The target is a MOSC domain-containing protein.

Target sequence: MAEVVELHIYPAHGEPGHTLSESMVEPDGLAGDRRKKAAVQVVAAQDVRPETRANVVVSMEPGELAASIGSVLRLGAVELDVTGAPSSCPGVYAAVRVPGTVHLGDPVTVAGPVTDGHTST

Starting minibinder sequence: QQQQQQHNELYNRLYKRYLIQKLRERGLHKYARKAERKAAQGKSVEQLSYFVADAFQDADAEEAQQ

Here is the predicted structure of the unmutated complex.
Amino acid sequence: MAEVVELHIYPAHGEPGHTLSESMVEPDGLAGDRRKKAAVQVVAAQDVRPETRANVVVSMEPGELAASIGSVLRLGAVELDVTGAPSSCPGVYAAVRVPGTVHLGDPVTVAGPVTDGHTST
Amino acid sequence: QQQQQQHNELYNRLYKRYLIQKLRERGLHKYARKAERKAAQGKSVEQLSYFVADAFQDADAEEAQQ
Repeated sequence: MAEVVELHIYPAHGEPGHTLSESMVEPDGLAGDRRKKAAVQVVAAQDVRPETRANVVVSMEPGELAASIGSVLRLGAVELDVTGAPSSCPGVYAAVRVPGTVHLGDPVTVAGPVTDGHTST
Repeated sequence: QQQQQQHNELYNRLYKRYLIQKLRERGLHKYARKAERKAAQGKSVEQLSYFVADAFQDADAEEAQQ
């Protein structure tokens, strides 16, 4: 079962981040994180490198995470709309659909496609 | 030890040049100029690496918003 294995915030551009055991996920991103065009970046644990600047590390396979683009990623009670992938690094970008507090060990699941972007049904 | 220190200093210089070149190859010329200034100010490879990673993150996110 996939779960949240690391949480990070990066308060300032180009500066060291902070590792957390839990984080409030606000509509614009993690509390204390710098404001970015993509509110949240999620990466599979297998893809983490020293230069990784992602907010949420999950135990999903990289292919499973990539396949979640266009879908909702649930992190416990928090829901993320997975919007795309960076071209330069691993992981996915997401917008916050349902805010809340995320904790290490929270279950990670992929829900169905984001319906707000699919008006044909 | 002195030979190892000289080797580390050369490696650090080459790696900073590599990081700046990656920014240029991506067309991020404003970030490349900032990275050059940071290197001239004596910023470490680690500090430059964080700056460059965040620069790519910003650029990738900007493209995704297009």

All structures and outcomes described here are computed, and none has been measured by experiment.

## Variant 1: D54H

The starting design is the first template. Its D54, on helix 3, rests against target H13, R34 and R53, hydrogen-bonds to the G14 backbone and forms a salt bridge with R53. Incorporating D54H is predicted to reduce affinity. No reliable pose emerges, but a mostly neutral histidine probably cannot replace a negative charge beside arginines.

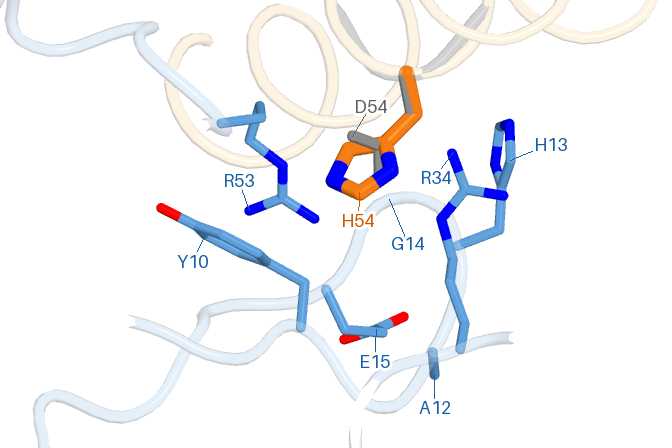
D54H overlaid on the template's pose, with the old side chain gray, the new one orange and target residues, including H13, R34 and R53, blue. Dashes in these pictures mark polar contacts in a single prediction; some don't hold up in repeat predictions, and the text doesn't count them.

## Variant 2: A53Y+D58Q

Binder A53 lies against target R53, while binder D58 hydrogen-bonds to target H13 and pairs with R34. The A53Y+D58Q variant shows reduced predicted binding. Its placement is uncertain. Tyrosine may crowd a tight spot and glutamine gives up a charge, so either could be responsible.

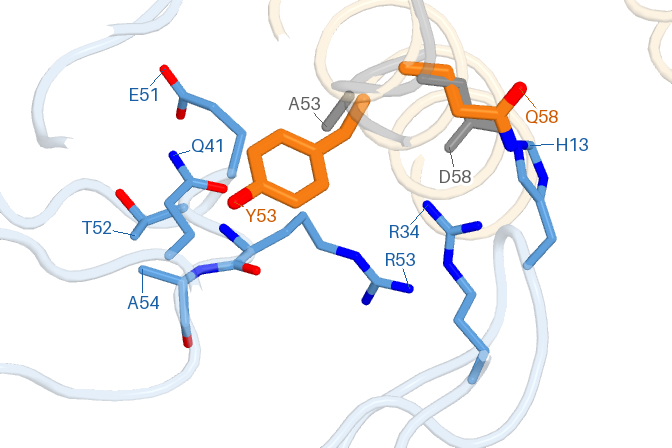
A53Y+D58Q overlaid on the template's pose, near target H13, R34 and R53.

## Variant 3: A64Q

Binder A64, near the end of helix 3, makes no consistent contact. Judged against the template, the A64Q variant's predicted hold on the target is firmer, and it becomes the new template.

Q64 only grazes target A85 and Y93. Elsewhere, binder R26 and D60 gain hydrogen bonds to target S87 and Y93 respectively, while binder Q57 and D60 shed other contacts. The benefit may come from this rearrangement more than from the glutamine's own touch.

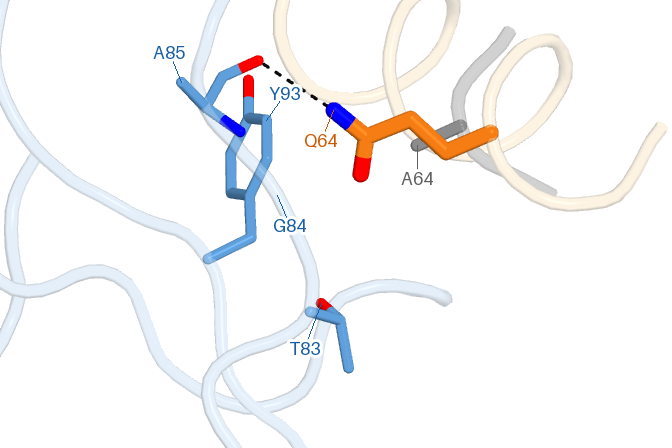
A64Q beside target A85 and Y93.

## Variant 4: Q47N+F51H+E62Y

Binder F51 leans on target H13, while binder Q47 and E62 just brush target G14 and K37 respectively. The modelled interaction between the target and this variant suffers. Its contacts cannot be assigned with confidence. A more polar ring beside target H13 is one possible cause, but the substitutions are not separated.

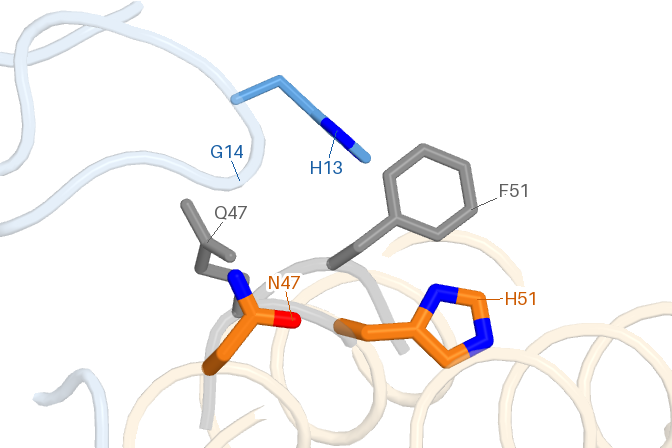
F51H and Q47N near target H13 and G14.

## Variant 5: D54I+Q65L

In this template, D54 forms salt bridges with target R34 and R53, and binder Q65 lies along target K37. Incorporating D54I+Q65L is expected to reduce affinity sharply. There is no dependable pose to inspect. Isoleucine would put a hydrocarbon among charged groups, a likely penalty, though Q65L may contribute.

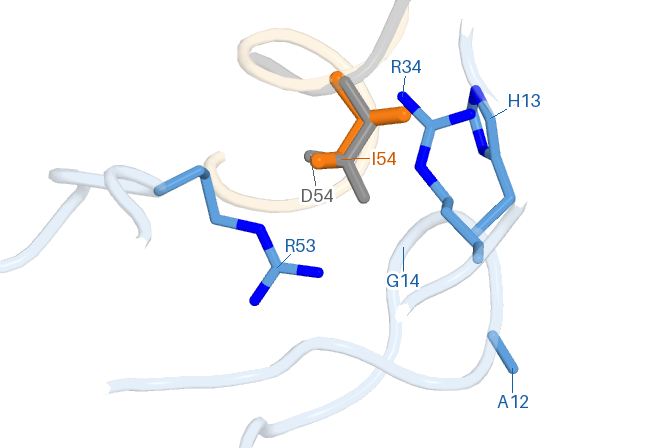
D54I overlaid on the template's pose, among target H13, R34 and R53.

## Variant 6: R26E+D54K

Binder R26, on helix 1, hydrogen-bonds to target S87, and binder D54 pairs with the target arginines. The R26E+D54K variant shows greatly reduced predicted binding and settles into no clear pose. Both substitutions reverse a charge. Repulsion between the new lysine and target R34 and R53 is the readiest explanation, with the share of R26E unknown.

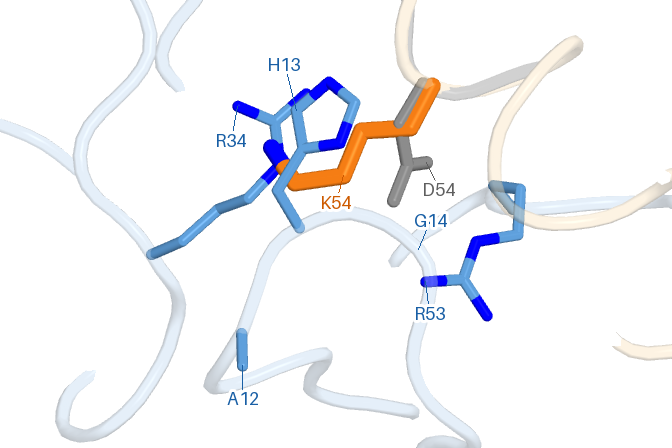
D54K overlaid on the template's pose, near target R34 and R53.

## Variant 7: F51Y+Q57R+Q65W

Binder Q57 hydrogen-bonds to target R34, Q41 and the R53 backbone. Binder F51 and Q65 touch target H13 and K37 respectively. Judged against the template, this variant's computed hold is looser. Its geometry is unresolved, although a long, positive arginine seems ill suited to a position that accepts a hydrogen bond from target R34. The new aromatic residues could also matter.

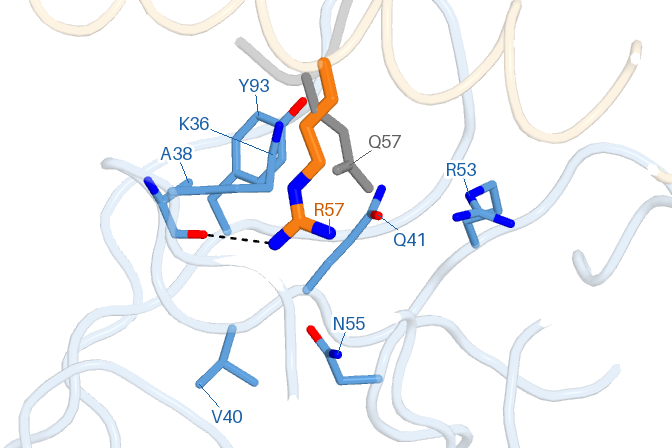
Q57R among target K36, Q41, R53 and Y93.

## Variant 8: Y50N+E62A

Binder Y50 covers target G14, P16 and R53, whereas binder E62 hardly reaches target K37. The predicted interaction with the Y50N+E62A variant suffers badly. No trustworthy pose results. Since E62 contributes little contact, exchanging the tyrosine's broad surface for a small polar amide is the likelier cause.

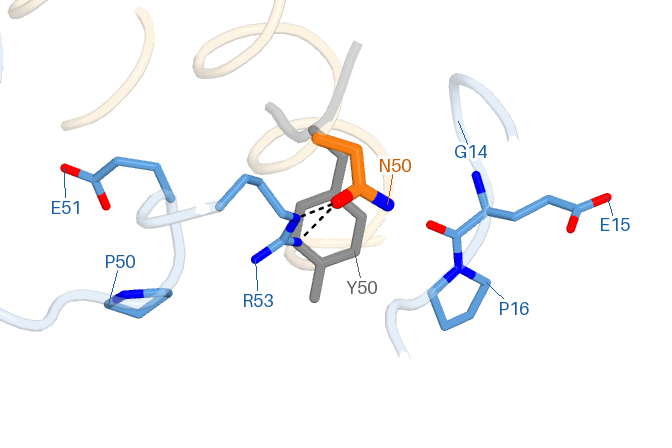
Y50N beside target G14, E15, P16 and R53.

## Variant 9: F51Y+D54E

Binder F51 and D54 both touch target H13, and D54 also bonds to the target's G14 backbone, R34 and R53. Incorporating F51Y+D54E is predicted to reduce affinity greatly. The new contacts are uncertain. Glutamate keeps the charge but is a methylene longer, suggesting that reach matters here too, although F51Y cannot be excluded.

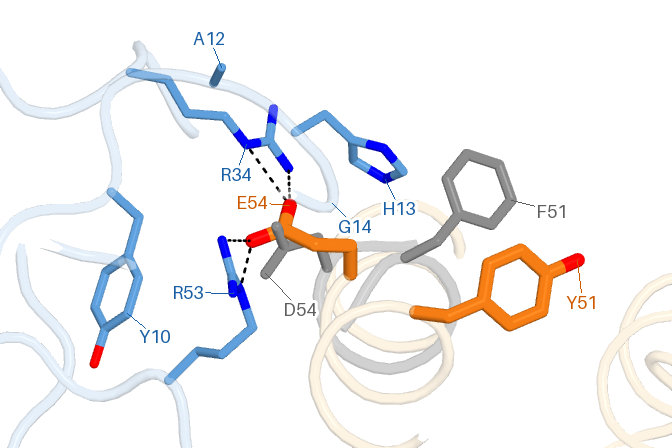
D54E and F51Y near target H13, G14, R34 and R53.

## Variant 10: A53G+A61E

Binder A53 sits against target R53, and binder A61 against target K37. The A53G+A61E variant shows greatly improved predicted binding and becomes the template.

E61 keeps the contact with target K37 and adds a hydrogen bond to its backbone. G53 only skims target E51 and R53, but helix 1 now engages: binder Y15 meets target P50 and hydrogen-bonds to E51, which binder L19 also touches. Some contacts disappear, including that of binder F51 with target H13. Removing a methyl group may let the binder settle differently, while glutamate suits a lysine-bearing loop. Neither substitution can be credited alone.

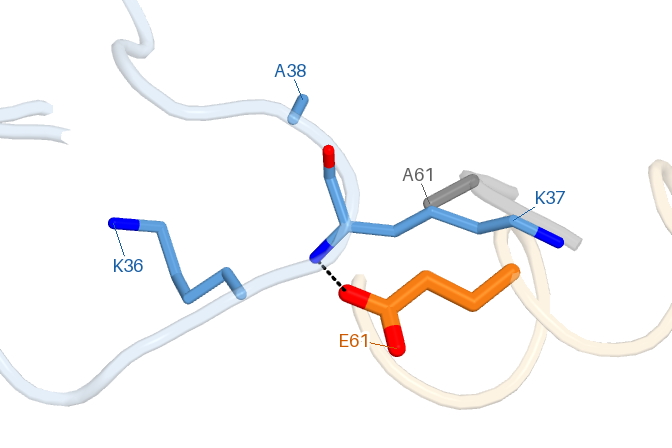
A61E beside target K36, K37 and A38.

## Variant 11: Y15W+F51Y+Q57L

Binder Y15 engages target P50 and E51, binder F51 brushes target G14, and binder Q57 hydrogen-bonds to target R34 and the R53 backbone. Against the template, this variant's predicted hold is much looser.

W15 keeps target P50 but loses the bond to E51, Y51 has no lasting contact, and L57 rests on target Y93. The hydrogen bonds lost at positions 15 and 57 probably outweigh the nonpolar contact gained.

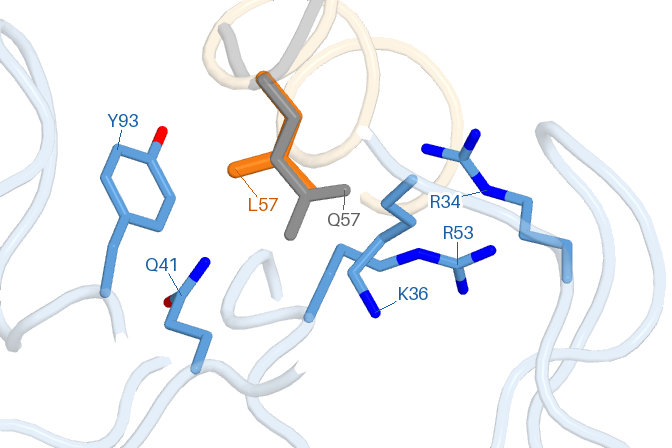
Q57L among target R34, Q41, R53 and Y93.

## Variant 12: E61I

Binder E61 touches target K37 and hydrogen-bonds to its backbone. The computed interaction between the target and the E61I variant suffers severely. Isoleucine fits against target K36 and K37 but offers neither that bond nor a negative charge. As a single substitution, it is good evidence that this position needs glutamate's polar chemistry, and that filling the space is not enough.

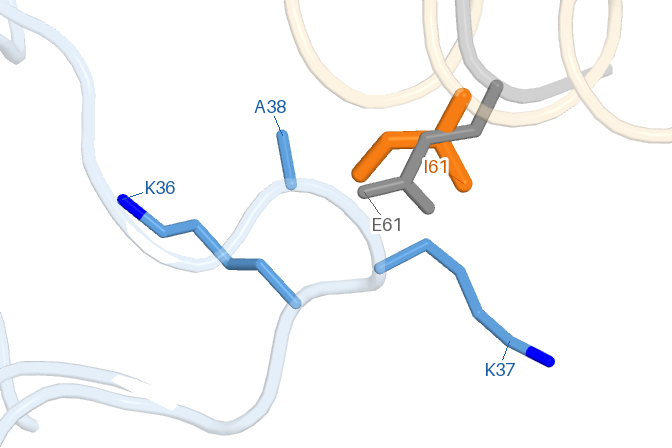
E61I next to target K36, K37 and A38.

## Variant 13: K22S

Binder K22, on helix 1, forms a salt bridge with target E51 and a hydrogen bond to the S88 backbone. Incorporating K22S is predicted to leave affinity about the same, and the template keeps K22. Serine loses both contacts, while binder Q57 picks up target K36 and Q41. These gains may compensate, or the lysine's bonds may be worth little in competition with water.

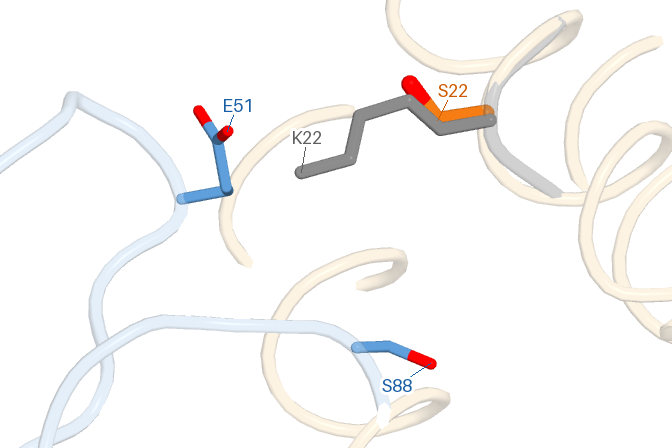
K22S with target E51 and S88.

## Variant 14: Y15L+Y50H

Binder Y15 contacts target P50 and E51, and binder Y50 lies across target G14, E15 and P16. The Y15L+Y50H variant shows much weaker predicted binding.

H50 retains those partners and adds target R53. L15, however, no longer holds a steady contact, and binder S49 loses target E51. This points toward a weakened grip around target P50 and E51, though histidine's polarity may also cost something.

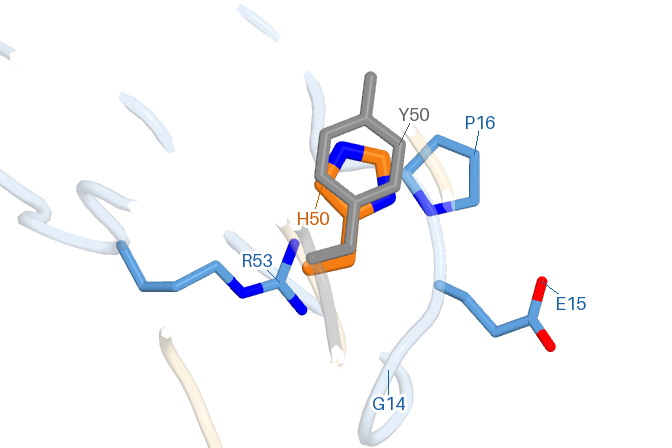
Y50H by target G14, E15, P16 and R53.

## Variant 15: S49I+Y50Q+D60V

Binder S49 touches target P50 and E51, binder Y50 covers the target's G14–P16 loop, and binder D60 hydrogen-bonds to target S87 and Y93. Judged against the template, this variant's modelled hold is looser.

I49 keeps its neighbors and adds a backbone bond to target R53. Q50 touches target G14 and bonds to the E15 backbone, while V60 only rests on target P86. Binder E63 takes over bonding to target S87, perhaps cushioning the loss of the aspartate's bonds and the tyrosine's packing.

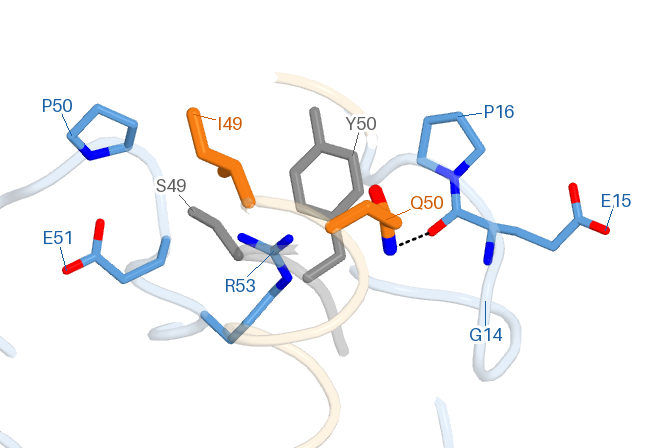
Y50Q and S49I near target G14, E15, P50 and E51.

## Variant 16: E9A+Y50V+F56L

Binder E9 has no regular target partner, binder Y50 spans target G14 to P16, and binder F56 presses on target S88 and C89. The predicted interaction with this variant benefits, and it becomes the template.

A9 stays out of contact, V50 preserves the loop contacts, and L56 touches its neighbors only lightly. Binder D60 gains contacts with target S87 and the S88 backbone but loses a bond to Y93, and binder D54 loses its salt bridge to target R34. A compact nonpolar residue seems sufficient at position 50, and leucine may give D60 room, but the individual effects are unknown.

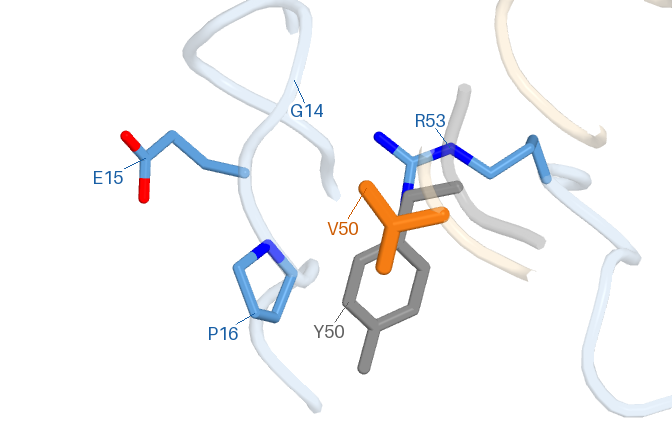
Y50V beside target G14, E15 and P16.

## Variant 17: K22R+D60W

Binder K22 pairs with target E51, and binder D60 nestles into the target's P86–C89 loop, hydrogen-bonding to S88 and C89. Incorporating K22R+D60W is expected to reduce affinity markedly.

R22 keeps the salt bridge but approaches the like charge of target R49. W60 lies against target A38, P86 and Y93 without the loop hydrogen bonds, and binder D54 loses its salt bridge to target R53. The lost polar contacts are a plausible cause, possibly compounded by repulsion.

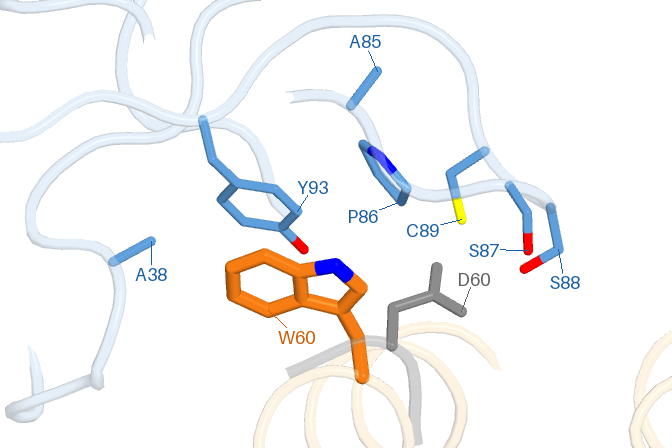
D60W among target A38, P86, S88 and Y93.

## Variant 18: S49Y+E61W+Q65Y

Binder S49 touches target P50 and E51. Binder E61 rests on target K36 and bonds to the backbone of K37, a residue that binder Q65 also touches. This variant shows greatly reduced predicted binding.

Both tyrosines keep the earlier partners. W61 spreads over target R34, K36 and Y93 but lacks the charge and the backbone bond. The resemblance to E61I suggests that position 61 explains much of the loss.

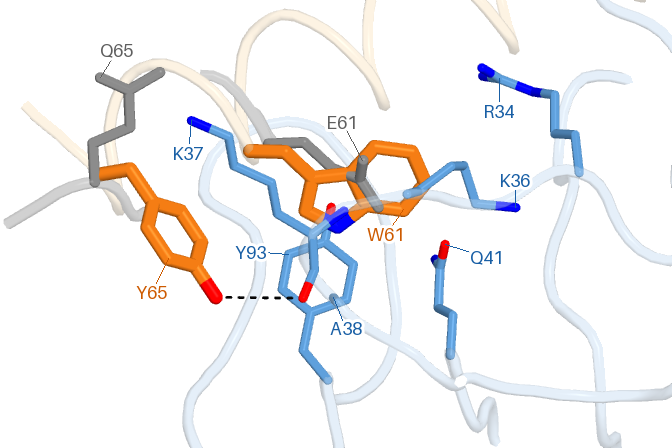
E61W and Q65Y near target R34, K36, K37 and Y93.

## What this target wants from a binder

The best design is variant 16, which carries E9A+Y50V+A53G+F56L+A61E+A64Q and is predicted to bind far better than the start, with a confidently modelled interface.

Final sequence: QQQQQQHNALYNRLYKRYLIQKLRERGLHKYARKAERKAAQGKSVEQLSVFVGDALQDADEEEQQQ

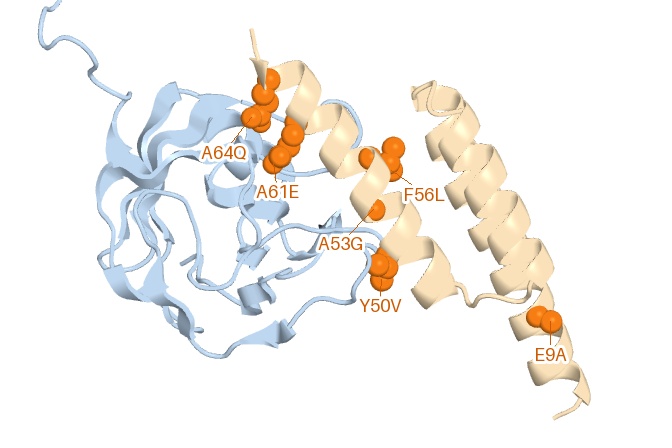
The whole final complex, with the target pale blue, the binder pale orange and side chains that differ from the start as orange spheres.

The predictions favor an acidic, hydrogen-bonding face on helix 3. They prefer aspartate at binder position 54, facing target H13, G14 and R53, and glutamate at 61, facing target K36 and K37. Single substitutions support both. Combined substitutions suggest keeping binder Q57 for target R34 and Q41, binder D58 for target H13 and R34, and binder D60 for the target's P86–C89 loop.

Around this core, the predictions favor glutamine at binder position 64, near target Y93. Less directly, they support glycine at 53, valine at 50 against the target's G14–P16 loop, and tyrosine at 15, which can both cover target P50 and bond to E51. The salt bridge from binder K22 appears dispensable.

The predictions argue against neutralizing, reversing or lengthening the acid at 54, and against replacing the polar side chains at 57, 60 and 61 with hydrophobic ones. Those hydrophobic replacements still touch the target, but this charged, loop-rich surface appears to reward well-placed charges and hydrogen bonds more than added bulk.